# Nanobody design against a HEAT repeat domain-containing protein from Euryarchaeota

Target sequence: MNGMLEESTGGNEQERWKAVSEMRRLGPQAVDYLIINLWDHDKMVRMAAVDALGSIGDPRAYEHLVSLIEDPDHDIRFACVNALGNLGDERATGPLKKACRDKNGYVRTIAAEILEKMLSAKKDSS

Starting nanobody, numbered sequentially rather than by an antibody scheme: QVQLQESGGGLVQAGGSLRLSCAASGRVDSIKVMGWYRQAPGKERELVATIIDDGRTLYADSVRGRFTIARDNAKNTVYLQMNSLNPEDTAVYYCNAKIRDRSSGRNEEYWGQGTQVTVSS

A model of the two together, with the target as the first chain:
Amino acid sequence: MNGMLEESTGGNEQERWKAVSEMRRLGPQAVDYLIINLWDHDKMVRMAAVDALGSIGDPRAYEHLVSLIEDPDHDIRFACVNALGNLGDERATGPLKKACRDKNGYVRTIAAEILEKMLSAKKDSS
Amino acid sequence: QVQLQESGGGLVQAGGSLRLSCAASGRVDSIKVMGWYRQAPGKERELVATIIDDGRTLYADSVRGRFTIARDNAKNTVYLQMNSLNPEDTAVYYCNAKIRDRSSGRNEEYWGQGTQVTVSS
Repeated sequence: MNGMLEESTGGNEQERWKAVSEMRRLGPQAVDYLIINLWDHDKMVRMAAVDALGSIGDPRAYEHLVSLIEDPDHDIRFACVNALGNLGDERATGPLKKACRDKNGYVRTIAAEILEKMLSAKKDSS
Repeated sequence: QVQLQESGGGLVQAGGSLRLSCAASGRVDSIKVMGWYRQAPGKERELVATIIDDGRTLYADSVRGRFTIARDNAKNTVYLQMNSLNPEDTAVYYCNAKIRDRSSGRNEEYWGQGTQVTVSS
């Protein structure tokens, strides 16, 4: 555990990417380390952190994932929208509506699909 | 365009305490994460503690309960209070900052020059 977490914050970007990618199996214990890696200068490390946080599904990640909807890289924005969908947090409705107007077509498409699923789930519960 | 200035290192007896400081200057409004890393002779650099701009902190297992990281946003300074020091804490301690440049949206990383901490038995 400790060595994997240390690799996620040190070493070259390939070593950090590998360490971050494996963190999802640690579950909620890794959330704070993954949040730190959302700010890595390397795109692949950031994307791995987004994917891992989405897979873990811990609500502590919500506000940090939302902040990445404005990442300059559309791959990060796409991964972020997908991770928000995995969390299923209803607070994401506004951010997802914004992503439906993203300049990237793949981001718009996934945002619309996730938003529709969230809104359909609300109707069924009423 | 961020400069990091460390201070507070030195020689201390086992069981003693030190407080490290790291003052950031330049484009400090973009800083998202600050923290401390250390490197002992013959070892790789390792994380000691970090603090995110939302106040969330993280500690290496080897220092948890003994070290405390804190941030003074008014002074753009991060502190590491190191208590109950032992000889295994002997290392060069480096300040680190991760920023998001507002104009480009790119993430950048900066390191200080390092400060020596030596714990005698």

All structures and binding outcomes here are computed predictions, and none comes from an experiment.

## 1. p.Leu58Val and p.Lys98Asn

Once p.Leu58Val and p.Lys98Asn were introduced, the nanobody became a far weaker binder in the model. In the starting design, the first reference, CDR2 Leu58 had packed on target Tyr33 and Ile36, and CDR3 Lys98 on target Trp39. Both side chains became shorter, but the mutant could not be placed reliably, so the cause remained unclear. The reference stood.

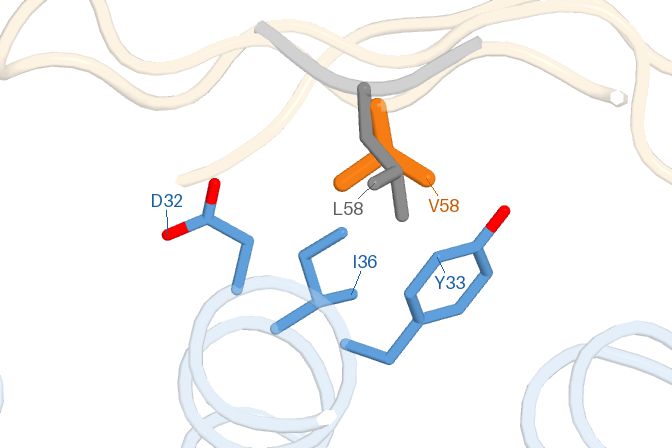
p.Leu58Val laid onto the earlier pose near target Asp32, Tyr33 and Ile36, with the old side chain gray, the new one orange and target residues blue. These views use one predicted model apiece and draw its polar contacts as dashes; the description keeps to bonds found in a majority of the models.

## 2. p.Arg100Tyr

In a word, the prediction for p.Arg100Tyr was worse, and by a wide margin. CDR3 Arg100 had lain against target Trp39 and formed a salt bridge with target Asp71, despite the like charge of target Arg46 nearby. The mutant had no dependable pose and was dropped. Tyrosine cannot form a salt bridge, which this particular reference may have relied on.

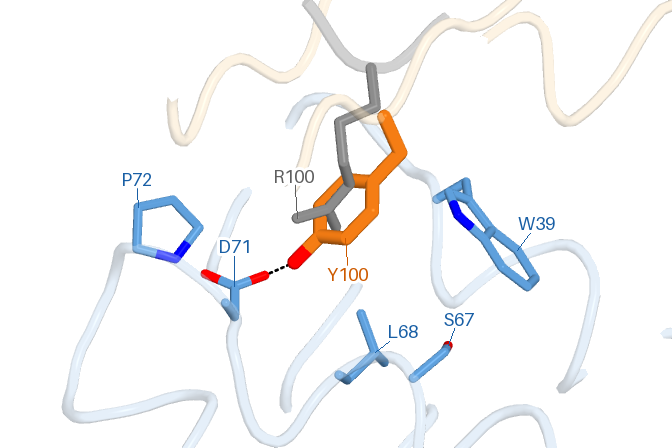
p.Arg100Tyr with target Trp39, Asp71 and Pro72.

## 3. p.Asp54Tyr, p.Lys98Val and p.Gly105Pro

Modeling suggested that, with p.Asp54Tyr, p.Lys98Val and p.Gly105Pro, the binder lost much of its affinity. CDR2 Asp54 had hydrogen-bonded to target His64, while in CDR3 Lys98 had met target Trp39 and Gly105 had grazed target Pro72. No convincing complex emerged. A bulky ring replacing the acid, a shorter residue at 98 or a stiffened loop could each have contributed. None was kept.

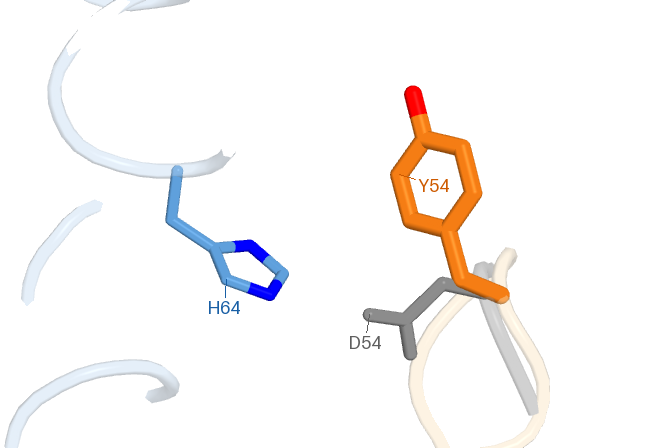
p.Asp54Tyr laid onto the earlier pose beside target His64.

## 4. p.Thr50Val

One would have expected the p.Thr50Val mutant to bind about as tightly as the reference. Threonine and valine have nearly the same shape, and both packed from CDR2 on target Ile36, suggesting that the hydroxyl mattered little. Binder Arg100 also gained packing against target Asp71, with no evident benefit. Thr50 stayed.

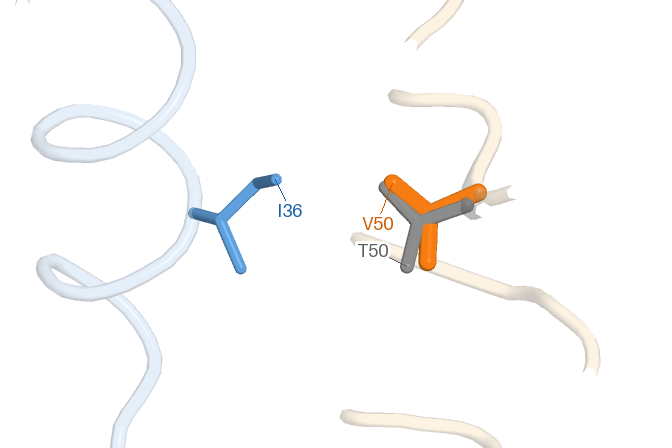
p.Thr50Val beside target Ile36.

## 5. p.Asn107Gly and p.Glu109Asp

The predicted affinity of the p.Asn107Gly and p.Glu109Asp mutant was lower than that of the reference. CDR3 Asn107 had packed on target Trp39 and hydrogen-bonded to the backbone of target Trp39 and Asp40, while Glu109 had just reached target His41. Glycine removes a side chain and loosens the loop, and aspartate shortens the acid's reach. Either might explain the loss, but the pose was too uncertain to tell. Both were discarded.

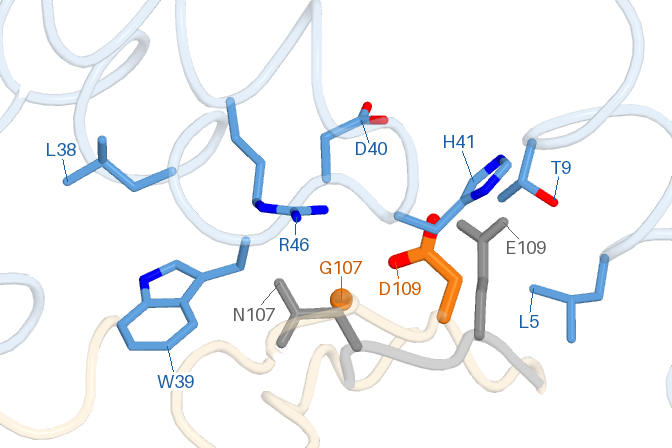
p.Asn107Gly and p.Glu109Asp with target Trp39, Asp40, His41 and Arg46.

## 6. p.Leu58Met

The p.Leu58Met mutant roughly kept its predicted affinity. Like leucine, methionine covered target Tyr33 and Ile36, and it also reached target Asp32. Binder Arg100 again picked up packing on target Asp71. The helical patch apparently accepted a flexible hydrophobic side chain without rewarding its extra length, and the reference was unchanged.

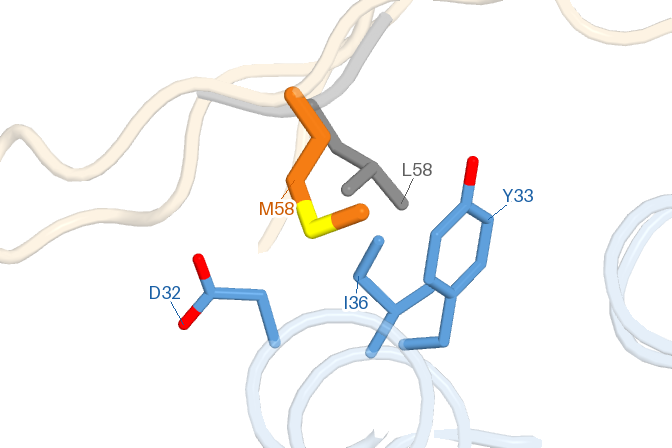
p.Leu58Met with target Asp32, Tyr33 and Ile36.

## 7. p.Val33Ile and p.Arg100Leu

With p.Val33Ile and p.Arg100Leu in place, the nanobody was predicted to be a much weaker binder. CDR1 Val33 and CDR3 Arg100 had both rested on target Trp39. Isoleucine adds bulk there, and leucine offers no polar partner for target Asp71. Without a trustworthy pose these effects could not be separated, and the pair was set aside.

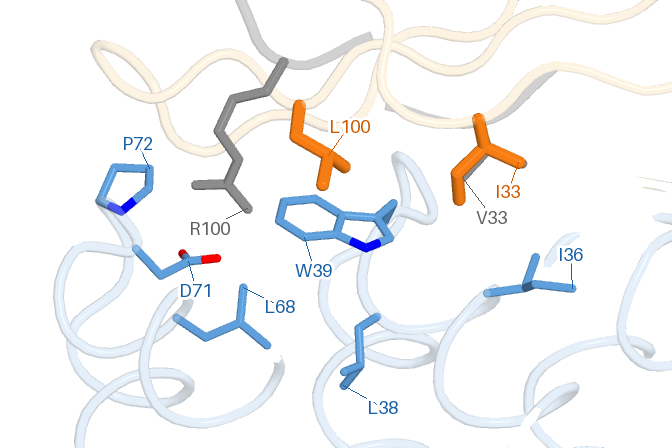
p.Arg100Leu and p.Val33Ile laid onto the earlier pose near target Ile36, Trp39 and Asp71.

## 8. p.Lys32Trp, p.Lys98Trp and p.Arg100Asn

The computed verdict on p.Lys32Trp, p.Lys98Trp and p.Arg100Asn was far worse. All three original side chains, from CDR1 and CDR3, had packed on target Trp39, and the mutant found no reliable placement. Two added indole rings may have crowded that residue, while the short, neutral asparagine could not preserve the salt bridge to target Asp71. The starting design remained the reference.

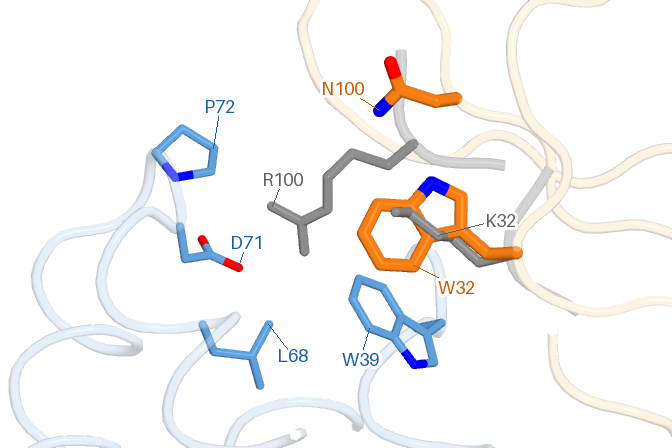
p.Lys32Trp and p.Arg100Asn laid onto the earlier pose near target Trp39 and Asp71.

## 9. p.Arg56Ile and p.Lys98Asn

Modeling indicated that, upon p.Arg56Ile and p.Lys98Asn, the binder gained affinity. CDR2 Arg56 had packed on and salt-bridged with target Asp32. Isoleucine gave up the charge pair but kept the packing and extended it to target Ile35. Asn98 exchanged lysine's contact with target Trp39 for a hydrogen bond to the backbone of target His41.

Nonpolar burial on the helix and a short polar group at the loop plausibly suited both surfaces, though neither mutation was tested alone. Since Asn98 had also been in mutant 1, its effect seemed to depend on the accompanying changes. This mutant became the reference.

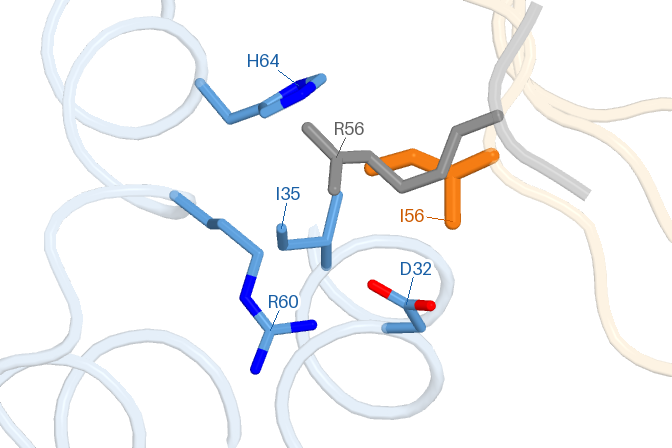
p.Arg56Ile with target Asp32, Ile35 and His64.

## 10. p.Asp54Glu and p.Arg100Leu

The p.Asp54Glu and p.Arg100Leu mutant would have been expected to bind far more weakly than the new reference. Binder Asp54 had both packed on and hydrogen-bonded to target His64, and Arg100 had kept its salt bridge to target Asp71. The longer acid may have misaligned the first interaction, and leucine could not supply the second. No pose was credible enough to check this, and neither mutation was retained.

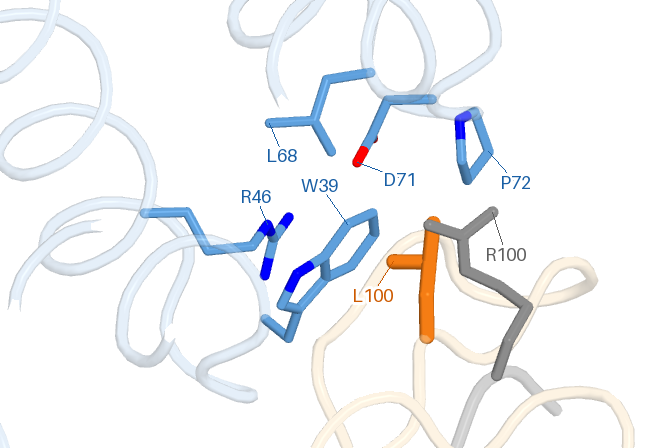
p.Arg100Leu laid onto the earlier pose near target Trp39, Arg46 and Asp71.

## 11. p.Ile56Ala, p.Asn107Arg and p.Glu109Asp

With p.Ile56Ala, p.Asn107Arg and p.Glu109Asp, affinity appeared lower in the model. Binder Ile56 had covered target Asp32 and Ile35, Asn107 had packed on target Trp39, and Glu109 on target His41. The mutant's placement was uncertain. Trimming positions 56 and 109 could have cost packing, and arginine may have been repelled by target Arg46. The reference held.

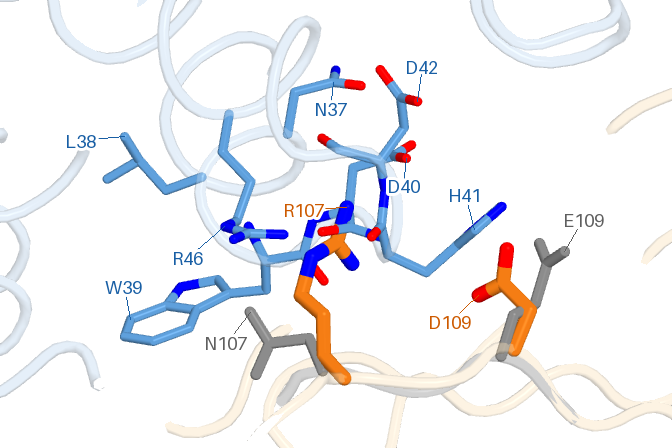
p.Asn107Arg and p.Glu109Asp laid onto the earlier pose near target Trp39, His41 and Arg46.

## 12. p.Leu58Val

The p.Leu58Val mutant gained predicted affinity. Leucine had packed on target Leu5, Tyr33 and Ile36, whereas valine left Leu5 and added target Asp32. Binder Ile52 moved its contact from target Ile36 to Trp39, binder Glu109 gained a hydrogen bond to target His41, and binder Asp61 lost one to target Asn2.

The compact side chain may have let CDR2 settle better against the helix. This mutant differed from mutant 1 only by carrying Ile56, so the benefit apparently depended on that neighbor. It became the reference.

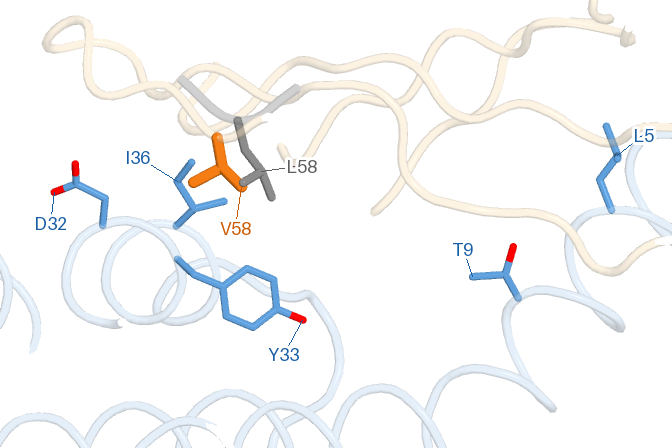
p.Leu58Val with target Leu5, Asp32, Tyr33 and Ile36.

## 13. p.Asn107Val

Once p.Asn107Val was introduced, the modeled binder was neither clearly tighter nor weaker. Valine kept asparagine's packing on target Trp39 and added target His41. Binder Tyr37 gained a hydrogen bond to the backbone of target Thr9, and binder Asp61 regained its bond to target Asn2. However, binder Thr50 left target Ile36, and Asn98 lost its bond to the target His41 backbone. Gains and losses may have canceled, and the mutation was not adopted.

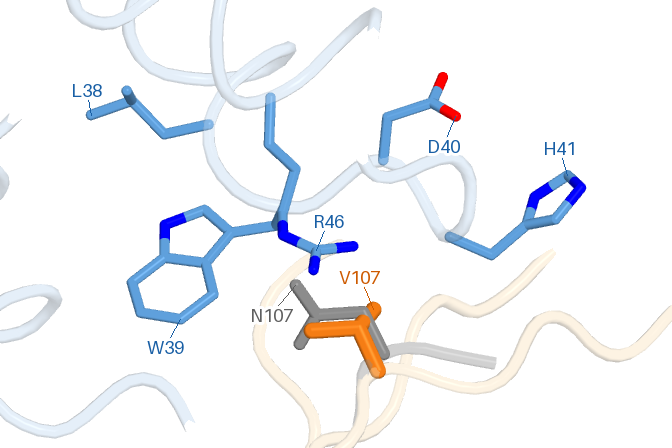
p.Asn107Val with target Trp39, Asp40, His41 and Arg46.

## 14. p.Asp54Arg, p.Ile56Val and p.Val58Tyr

Summed up briefly, p.Asp54Arg, p.Ile56Val and p.Val58Tyr together were predicted to be much worse. These CDR2 positions had supplied the hydrogen bond to target His64 and packing across target Asp32, Tyr33, Ile35 and Ile36. Charge reversal at 54, less bulk at 56 and a large ring at 58 were all possible causes, which the unreliable pose could not distinguish. All three were rejected.

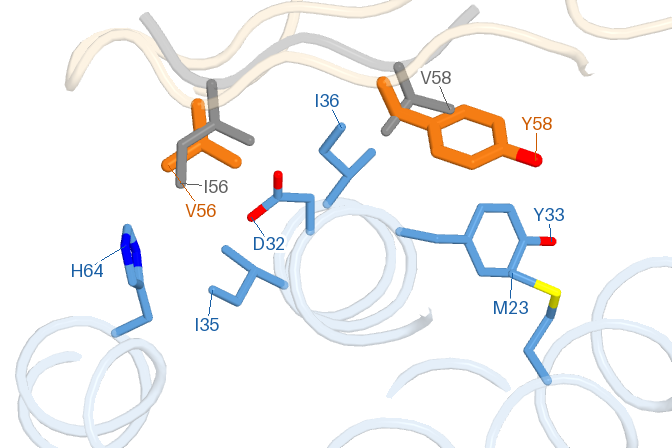
p.Ile56Val and p.Val58Tyr with target Asp32, Tyr33, Ile35 and Ile36.

## 15. p.Arg100Tyr, p.Ser103Trp and p.Asn107Val

Modeling suggested that p.Arg100Tyr, p.Ser103Trp and p.Asn107Val together raised affinity. The pose shifted. In the reference, binder Arg100 had only brushed target Trp39, Ser67, Leu68 and Asp71, whereas tyrosine packed on Trp39 and hydrogen-bonded to Asp71. Val107 spread from asparagine's contact with target Trp39 to Asp40, His41 and Arg46. Trp103 only grazed target Pro72, where serine had made no lasting contact. Binder Asn98 switched its hydrogen bond from the backbone of target His41 to that of Trp39, and the backbone of binder Gly105 bonded to target Arg46.

Unlike in mutant 2, there was no salt bridge left to lose at 100, which may be why a ring with a hydroxyl now fitted. Val107 alone had been neutral, so the gain seemed to need at least one of the other mutations, but none could be credited individually. All three entered the reference.

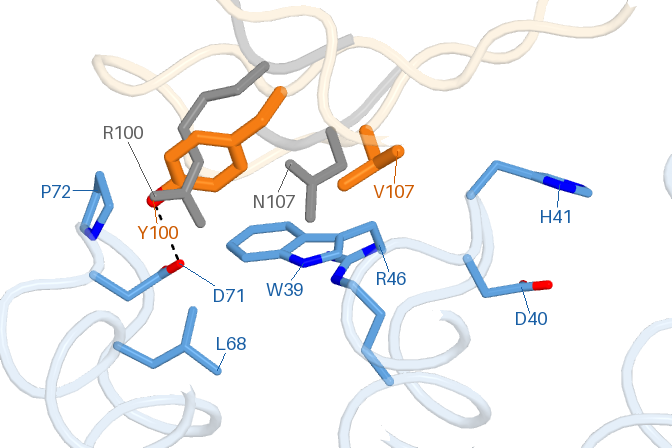
p.Asn107Val and p.Arg100Tyr with target Trp39, His41, Arg46 and Asp71.

## 16. p.Val58Leu and p.Glu109Asn

One would have expected the p.Val58Leu and p.Glu109Asn mutant to bind far more weakly than the reference. Binder Val58 had packed on target Asp32, Tyr33 and Ile36, and Glu109 on target His41. The mutant had no well-defined pose. Restoring leucine undid the gain-producing change of mutant 12, though leucine had been workable earlier, so the shorter, uncharged residue at 109 may also have mattered. Neither was carried forward.

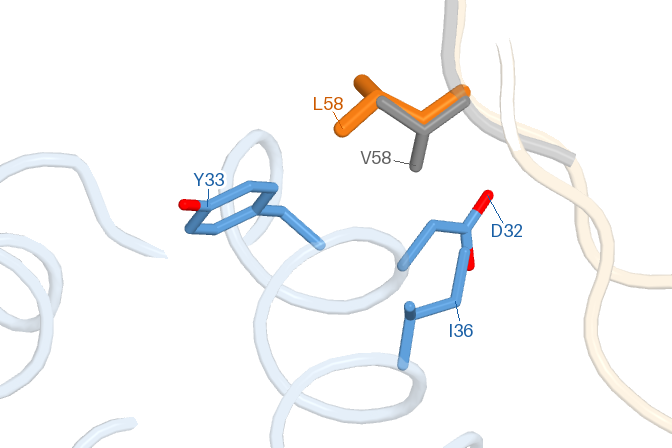
p.Val58Leu laid onto the earlier pose near target Asp32, Tyr33 and Ile36.

## 17. p.Ser104Thr

The computed affinity of the p.Ser104Thr mutant seemed about the same as that of the reference. Serine and threonine at this CDR3 position both made only glancing contact with target Pro72, so the extra methyl group probably had little to pack against. Ser104 was retained.

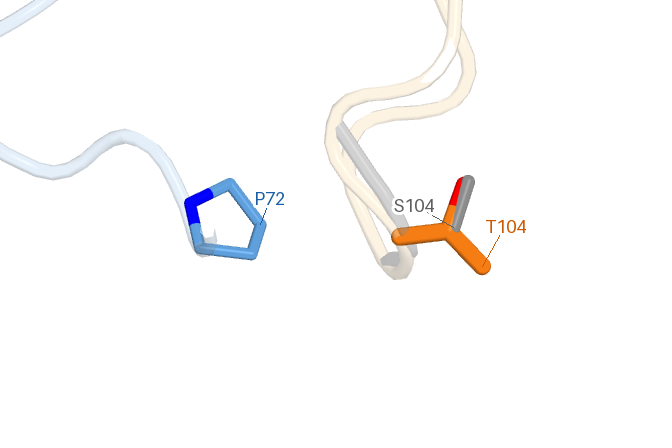
p.Ser104Thr beside target Pro72.

## The final design and what the target favored

Mutant 15 was the best design, carrying p.Arg56Ile, p.Leu58Val, p.Lys98Asn, p.Arg100Tyr, p.Ser103Trp and p.Asn107Val. It was predicted to bind far better than the starting nanobody, with a confidently modeled interface.

Final sequence: QVQLQESGGGLVQAGGSLRLSCAASGRVDSIKVMGWYRQAPGKERELVATIIDDGITVYADSVRGRFTIARDNAKNTVYLQMNSLNPEDTAVYYCNANIYDRWSGRVEEYWGQGTQVTVSS

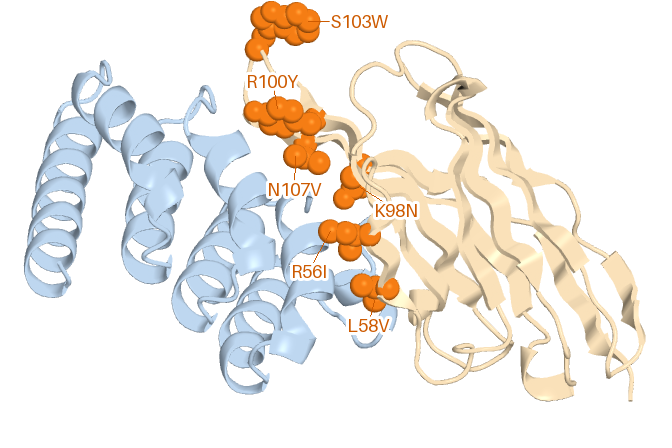
The whole final complex, with the target pale blue, the binder pale orange and side chains that differ from the start as orange spheres.

The predictions favored an interface centered on target Trp39, enclosed by binder Lys32, Val33, Ile52, Tyr100 and Val107. On the adjoining helical surface of target Asp32, Tyr33, Ile35 and Ile36, they favored branched hydrophobic residues, with isoleucine at binder 56 and, alongside it, the smaller valine at 58.

Around this core, the preferred design placed polar groups on specific partners: binder Asp54 on target His64, Asn98 on the target Trp39 backbone, the Tyr100 hydroxyl on target Asp71 and the Gly105 backbone on target Arg46. Binder Glu109 lay against target His41. Conservative mutations at binder 50 and 104 made little difference.

The predictions disfavored every mutant that replaced binder Asp54 or Glu109, put leucine at 100, shrank Ile56, or introduced tryptophan at 32 and 98, although each of these came with other mutations. They also argued against judging a residue outside its context, since Val58, Asn98 and Tyr100 each appeared in a much weaker predicted binder before contributing contacts to the best one.